The target is a transglycosylase from Shouchella clausii. Its binding site is largely helical and rich in lysine, with a tryptophan and several other hydrophobic side chains among the charges.

Target sequence: MDKKTEVKCDQCDEMFEMKILTRNRGRDIKEAYFDCPHCNHTYISYRTNGKARSLQKKIQELIKQAKWTKDPLAFEKIQEEITAKREQLQKIMESLME

Starting antibody Fv: VH: QVQLQQSAAELARPGASVKMSCKASGYTDTFNIFHWVKQRPGQGLEWIGYINLSDGDKEYNQNFKDKTTLTADKSSSTAYMQLNSLTSEDSAVYYCARDDLSPDSNYWGQGTLVTVSA VL: DIVLTQSPASLAVSLGQRATISCRASESLSYFGFDDLNWFQQTPGQPPKLLIYGASDLASGVPARFSGSGSGTDFSLNIHPMEEDDTAMYFCQQDKSSEITFGGGTKLEIK

Backbone model:
Amino acid sequence: MDKKTEVKCDQCDEMFEMKILTRNRGRDIKEAYFDCPHCNHTYISYRTNGKARSLQKKIQELIKQAKWTKDPLAFEKIQEEITAKREQLQKIMESLME
Amino acid sequence: QVQLQQSAAELARPGASVKMSCKASGYTDTFNIFHWVKQRPGQGLEWIGYINLSDGDKEYNQNFKDKTTLTADKSSSTAYMQLNSLTSEDSAVYYCARDDLSPDSNYWGQGTLVTVSA
Amino acid sequence: DIVLTQSPASLAVSLGQRATISCRASESLSYFGFDDLNWFQQTPGQPPKLLIYGASDLASGVPARFSGSGSGTDFSLNIHPMEEDDTAMYFCQQDKSSEITFGGGTKLEIK
């Protein structure tokens, strides 16, 4: 029933369903957010820039390549690359939340 | 911007074979998977199989393994599908779809109509 | 083989309202923490068009009124607000492995 999407607003203490929306913040930043419908407080869930979005796409390409990779050594190399790029992406996205 | 051009509609007799083509044009990379999909009138989509134009690797849906043969010509960026021992159940539109490494790959041909009638 | 069960088989929605289509997989579609569930739109006489990949990612050029959700075995496609051009067949499709399967389809039309 809504337990995964229900949150408590820390501004007005009302419960509400979290509905993620996306907006542009300047030329390069995209921001995922949701609003408390009771007090209109905006919560920022995450931000991406062009570099982060390009990296997300590269990670998805590697995952797809892994599906089609039958050689065990090549598959292991792809797993390592995915891991490294996920770490890089995490650092970028953390920096955007400052 | 990859475009897929499929061969013209086929009219065939029961028991015959038909061979259709799907030619890719535009920029293509080395990851080159072509899927084939069957759709009978008013019905859903059935996956037939794939062929990798780069190395000839292929796999069939078990329901189509004895019905179809997938081949490719890497130099012309063309995938082929042959349907054997045609029956009225083979009357359908056959689509090719090209898959690349992009997760949002959306390259479909226009379809080839096969009509099997006595 | 992975079976995808779509519901409902047909759905009529008033202009401006929300359409919700469900897809259930016979096993988890998770692979490397990514759900290999795609949604396609097909209008009569046309090939399928990709709407959503990875359960929730919007394909290039697809309007934001389309959204996908879910994980594991249970997935949904949402269209809000419903527009006349959204009258079509909708299919879920899994590509967790090299073998692909499609859901049975949902016919969506204006009420």

All structures and binding outcomes here are predictions, unsupported by affinity measurements. Numbering is sequential along each chain. Antibody residues are marked heavy or light, and all others belong to the target. Each mutant is built from and compared with the incumbent, the best design so far.

## Mutant 1

Heavy Asp99Ser removes a salt bridge to target Lys64, and heavy Pro103Glu replaces a proline resting against Lys57 and Gln60. The pair is predicted to diminish binding and is dropped. No reliable pose emerges, so the loss of that acid is only a possible cause.

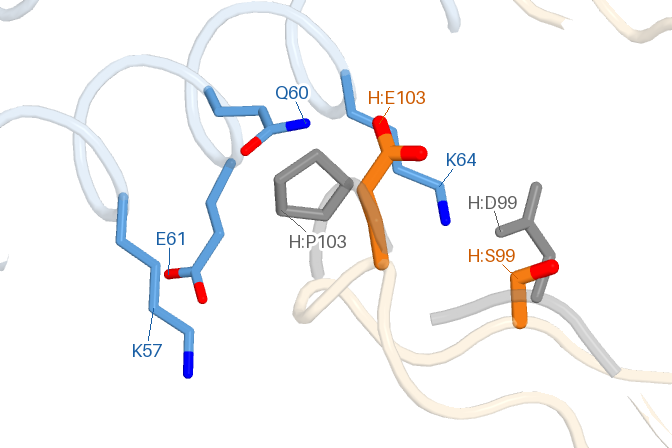
Heavy Asp99Ser and Pro103Glu near target Lys57, Gln60 and Lys64, with old side chains gray, new ones orange and target residues blue. Here and below, any dashes link polar atoms that lie close in one sampled model; the text follows the consensus of the predictions, so the two can differ.

## Mutant 2

Heavy Asp57Arg reverses a charge paired with Lys70, while heavy Ser102Lys replaces a serine grazing Lys57 and Glu61. Predicted affinity is essentially unchanged, and the incumbent stays. Heavy Arg57 hydrogen-bonds to the Trp68 backbone, and heavy Lys102 meets Glu61 and forms a backbone hydrogen bond with Lys64, perhaps offsetting the lost salt bridge.

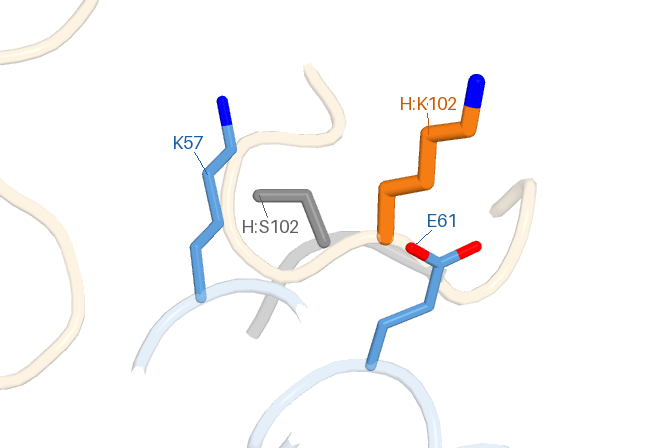
Heavy Ser102Lys beside target Lys57 and Glu61.

## Mutant 3

Light Phe32His alters a ring lying against Ile63, Gln79 and Ile82, and light Asp57Arg changes a marginal neighbor of Gln60. This mutant comes out behind in the prediction and is discarded. Its placement is uncertain, but histidine may suit the isoleucines poorly, and arginine adds positive charge near a basic surface.

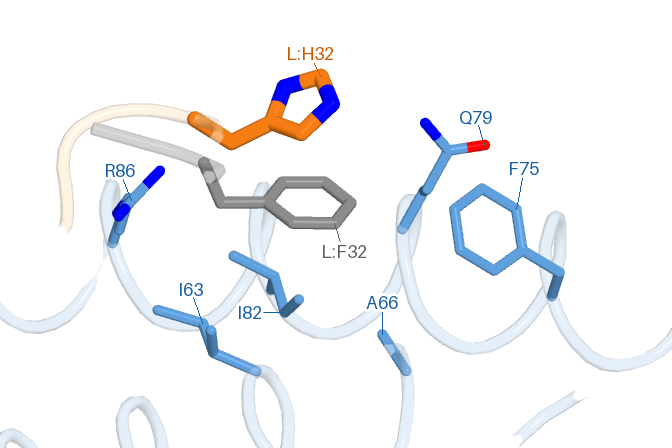
Light Phe32His, overlaid on the earlier pose, with target Ile63, Gln79 and Ile82.

## Mutant 4

Heavy Ser102Asp puts an acid where serine skims Lys57 and Glu61, and light Tyr31Phe removes the hydroxyl from a ring contacting Ile63 and Lys67. Predicted affinity increases, and both mutations are carried forward. Heavy Asp102 forms a salt bridge with Lys57, while light Phe31 extends its packing to Ala66. Either charge pairing or nonpolar contact could be responsible.

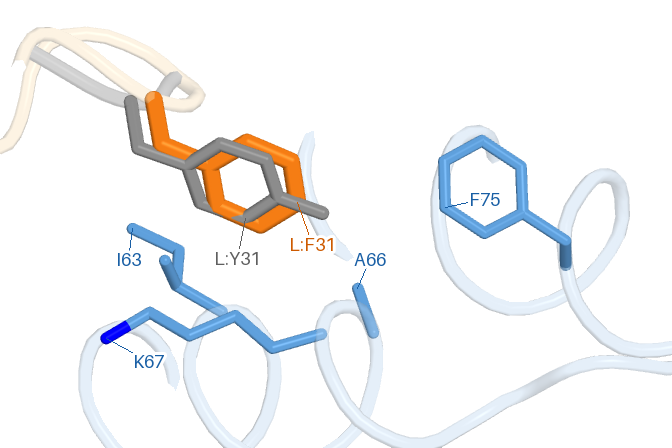
Light Tyr31Phe among target Ile63, Ala66, Lys67 and Phe75.

## Mutant 5

Light Gly33Glu adds a side chain at the fringe of Arg86, and light Ser56Thr changes a residue with no consistent target contact. The result is a predicted loss, so the incumbent stands. Light Glu33 pairs with Arg86 and light Thr56 remains unengaged. Light Phe32, however, loses its Phe75 contact and its backbone hydrogen bond with Arg86, which may outweigh the new salt bridge.

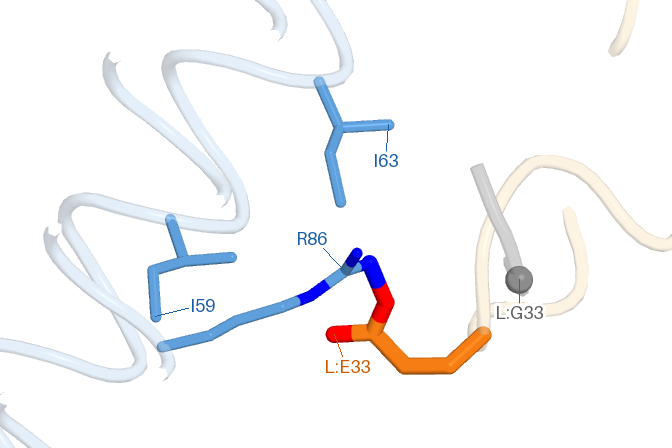
Light Gly33Glu with target Ile59, Ile63 and Arg86.

## Mutant 6

Heavy Phe31Leu replaces a ring touching Lys64 and Trp68, and heavy Asp99Glu lengthens the acid paired with Lys64. Together they are predicted to stabilize the complex, giving a new incumbent. Heavy Leu31 keeps both contacts. Heavy Glu99 bridges Lys64 and Lys67, lies against Lys64 and Trp68, and hydrogen-bonds to Trp68. Light Asp95 gains a salt bridge to Lys64, while light Asp36 loses one to Lys67. Glutamate's longer reach is a plausible explanation, although neither mutation is tested alone.

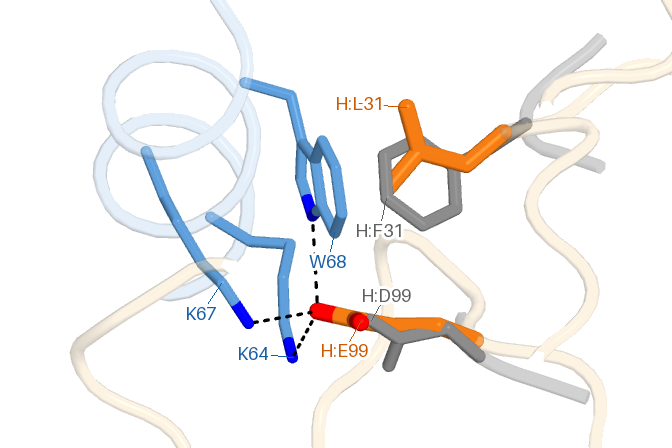
Heavy Phe31Leu and Asp99Glu around target Lys64, Lys67 and Trp68.

## Mutant 7

Light Gly33Glu, at the edge of Arg86, is now combined with light Asp36Ser, which removes an acid that no longer has a steady target partner. The combination is predicted to boost binding and is kept. Light Glu33 again bridges to Arg86, this time without costing light Phe32 its contacts. Heavy Asp102 gains packing against Lys57, and light Asp95 loses a salt bridge to Lys67. Because the Arg86 bridge also forms in mutant 5, the difference probably lies in the accompanying mutation or the altered background.

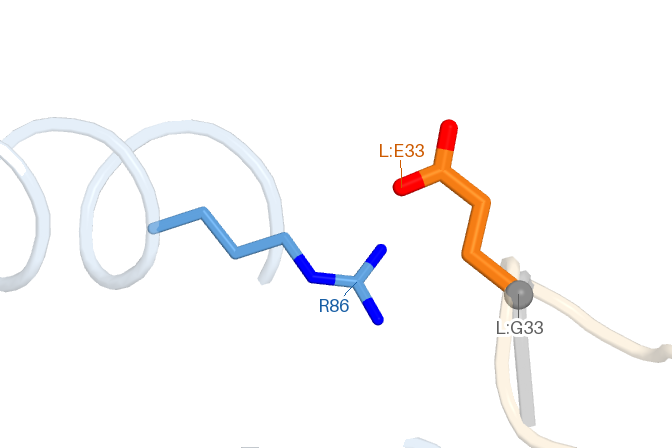
Light Gly33Glu beside target Arg86.

## Mutant 8

Heavy Ile33Leu reshapes a contact with Trp68, and heavy Asp104Glu extends an acid paired with Lys57. Predicted affinity decreases, and neither is retained. Heavy Leu33 still meets Trp68, but heavy Glu104 disengages and heavy Glu99 loses its hold on the tryptophan. Even conservative changes in length or branching appear able to upset this geometry.

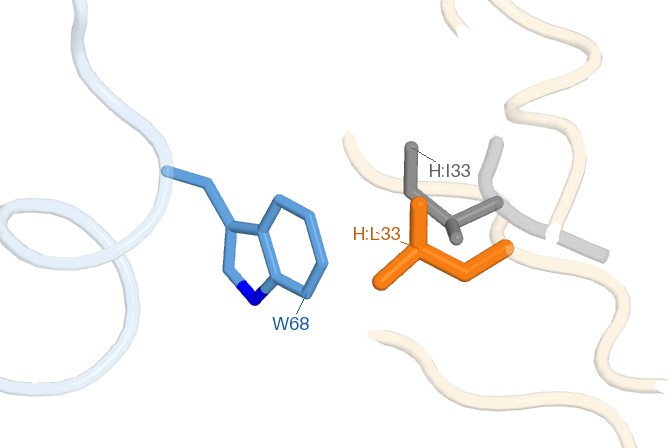
Heavy Ile33Leu next to target Trp68.

## Mutant 9

Light Phe32Asn replaces the ring nestled among Ile63, Phe75, Gln79 and Ile82. Light Asp95Glu lengthens a residue with a salt bridge to Lys64 and a backbone hydrogen bond to Lys67. A large predicted loss leaves the incumbent in place. The complex cannot be modelled with confidence, though a small polar amide would plausibly cover the hydrophobic patch poorly.

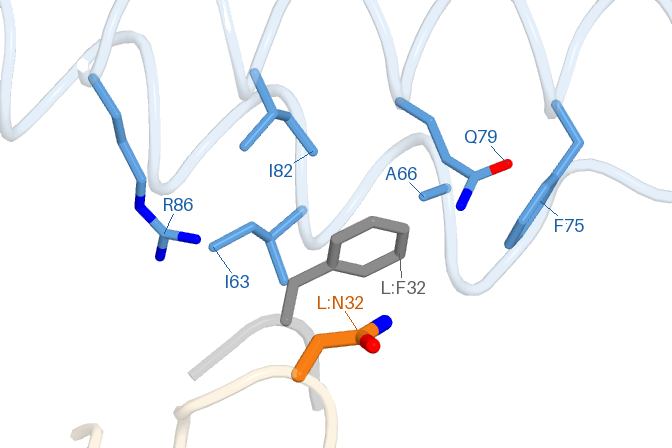
Light Phe32Asn, superimposed on the earlier pose, with target Ile63, Phe75 and Ile82.

## Mutant 10

Light Phe31Tyr restores a hydroxyl to the ring contacting Ile63, Ala66, Lys67 and Phe75, while light Phe32Leu shrinks its neighbor on Ile63, Phe75, Gln79 and Ile82. The prediction is about level, so neither is adopted. Light Tyr31 trades Phe75 for a hydrogen bond to the Lys67 backbone. Light Leu32 keeps Ile63 and the backbone bond with Arg86, suggesting that a smaller hydrophobic residue can suffice.

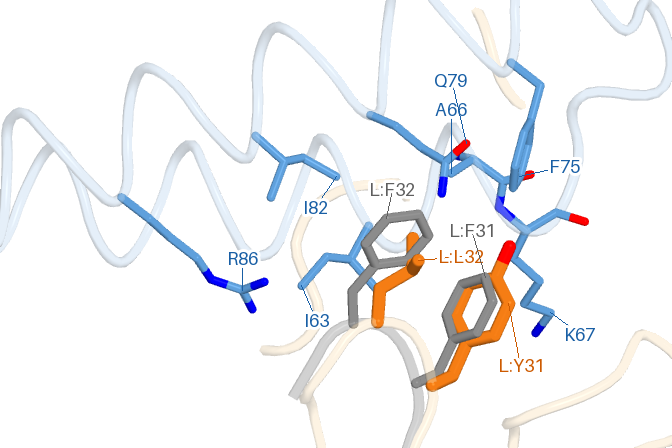
Light Phe31Tyr and Phe32Leu with target Ile63, Lys67, Phe75 and Arg86.

## Mutant 11

Light Phe34Trp enlarges a ring resting on Gln60 and Ile63, and light Asp95Leu removes the acid that engages Lys64 and Lys67. The mutant comes out far behind in the prediction and is rejected. The antibody adopts a different pose, with light Trp34 against Gly50, Lys51 and Ser54 and light Leu95 just reaching Arg27 and Asp28. Added bulk, lost charge or both may disfavor the original arrangement.

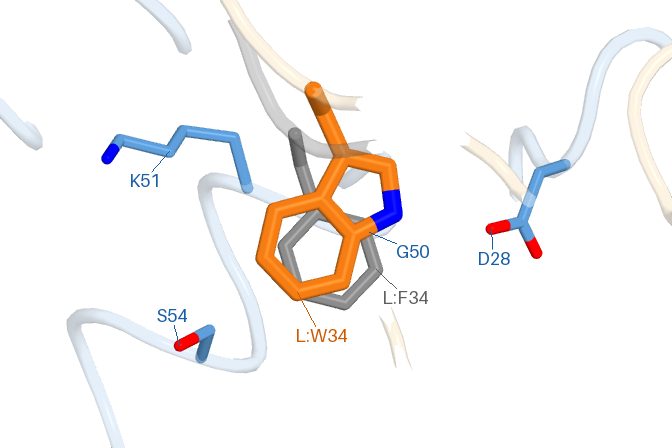
Light Phe34Trp near target Gly50, Lys51 and Ser54, with the old binder laid onto the new pose.

## Mutant 12

Heavy Asp100Val replaces an acid in faint contact with Lys64, and light Ser97Asn alters a residue with a backbone hydrogen bond to Lys67. Predicted affinity decreases sharply, and both are dropped. Light Asn97 preserves that bond and heavy Val100 makes one with Lys64. However, heavy Glu99 loses packing against Lys64, as does heavy Leu101 against Glu61 and Gln65, which suggests a disturbed CDR-H3 loop.

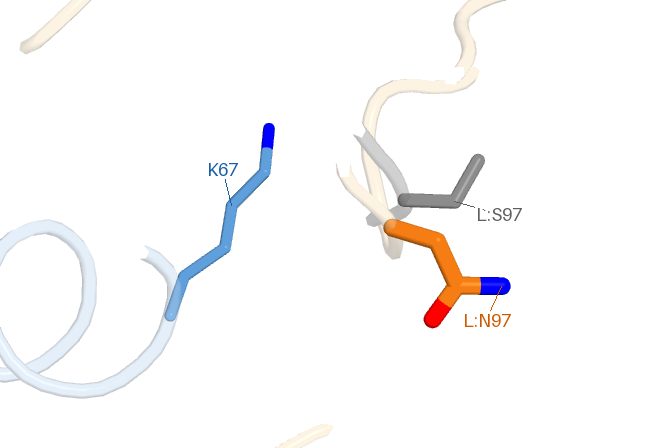
Light Ser97Asn beside target Lys67.

## Mutant 13

Heavy Leu101Ala truncates a side chain spanning Glu61, Lys64 and Gln65. Heavy Asp102Trp replaces an acid paired with Lys57 but close to the like-charged Glu61. These mutations are predicted to destabilize the complex greatly and are not kept. Heavy Trp102 lies against Lys57 and Glu61, while heavy Ala101 scarcely reaches the helix. The indole probably cannot make up for the missing leucine packing and salt bridge.

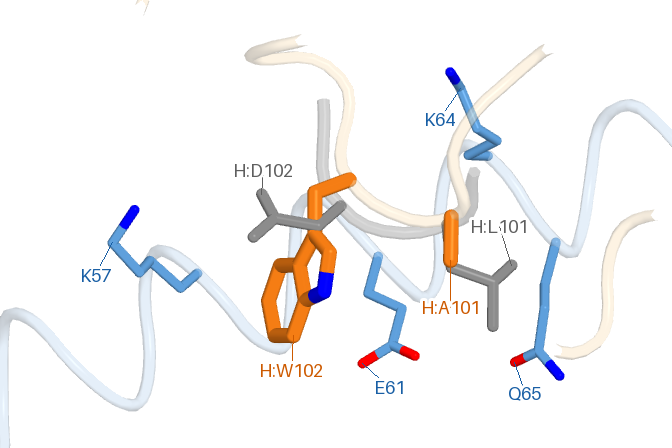
Heavy Leu101Ala and Asp102Trp along target Lys57, Glu61, Lys64 and Gln65.

## Mutant 14

Light Phe32Leu, on the patch around Ile63 and Phe75, is paired with light Asp57Asn, which neutralizes a hydrogen-bond partner of Gln60. Predicted binding hardly moves, and the incumbent remains. Light Leu32 holds Ile63, Gln79 and the backbone bond with Arg86, whereas light Asn57 only brushes Gln60. Leucine again seems adequate, and the Gln60 hydrogen bond appears dispensable.

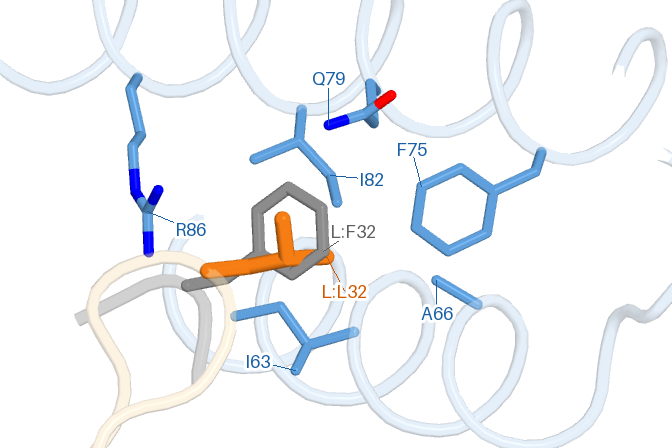
Light Phe32Leu among target Ile63, Phe75, Gln79 and Ile82.

## Mutant 15

Heavy Tyr50Trp enlarges a ring touching Trp68, and heavy Pro103His replaces the proline against Gln60. They are predicted to diminish binding severely and are set aside. No dependable pose is available to explain this, so crowding at Trp68 and loss of proline's backbone constraint remain conjectures.

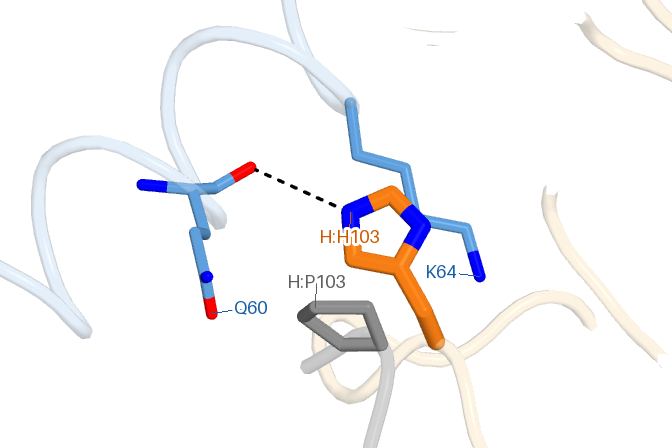
Heavy Pro103His with target Gln60 and Lys64.

## Mutant 16

Heavy Leu101Thr shortens the side chain covering Glu61, Lys64 and Gln65, and light Asp95Phe removes an acid paired with Lys64. The predicted loss is large, and the incumbent is retained. Heavy Thr101 reaches only Gln65, light Phe95 keeps just the backbone bond with Lys67, and heavy Glu99 also loses its Lys64 salt bridge. Depriving that lysine of both acids and nonpolar cover is a likely cause.

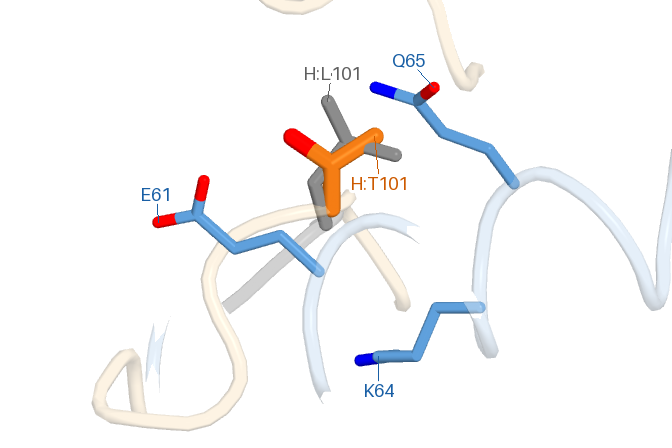
Heavy Leu101Thr with target Glu61, Lys64 and Gln65.

## Final design and site preferences

The best design overall is mutant 7: VH: QVQLQQSAAELARPGASVKMSCKASGYTDTLNIFHWVKQRPGQGLEWIGYINLSDGDKEYNQNFKDKTTLTADKSSSTAYMQLNSLTSEDSAVYYCAREDLDPDSNYWGQGTLVTVSA VL: DIVLTQSPASLAVSLGQRATISCRASESLSFFEFDSLNWFQQTPGQPPKLLIYGASDLASGVPARFSGSGSGTDFSLNIHPMEEDDTAMYFCQQDKSSEITFGGGTKLEIK

It carries heavy Phe31Leu, Asp99Glu and Ser102Asp with light Tyr31Phe, Gly33Glu and Asp36Ser. It comes out far ahead of the starting antibody in the prediction, and its interface is modelled with moderate confidence.

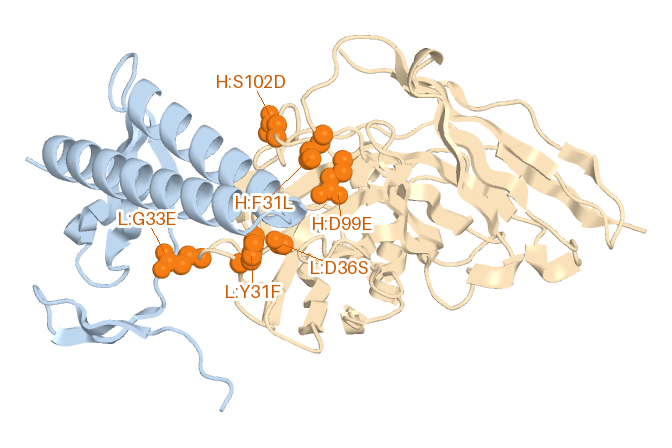
The final complex, with the target pale blue, the antibody pale orange and side chains that differ from the start as orange spheres.

The predictions favor acids matched in reach to the target's basic residues: heavy Glu99 at Lys64 and Lys67, light Asp95 at Lys64, and heavy Asp102 and Asp104 at Lys57. Light Glu33 can pair with Arg86, although its value seems to depend on context. Because mutations come in pairs, these individual preferences are inferences.

The favored designs also provide nonpolar cover. Heavy Leu31, Ile33 and Tyr50 surround Trp68, heavy Leu101 and Pro103 lie along the helix, and light Phe31, Phe32 and Phe34 cluster around Ile63, with leucine tolerated at light position 32. The predictions argue against polar residues at that position, shortening heavy Leu101, and replacing light Asp95, heavy Asp100 or heavy Pro103. They also discourage enlarging the contact rings to tryptophan, and they favor a longer acid only where it reaches additional partners, as at heavy position 99.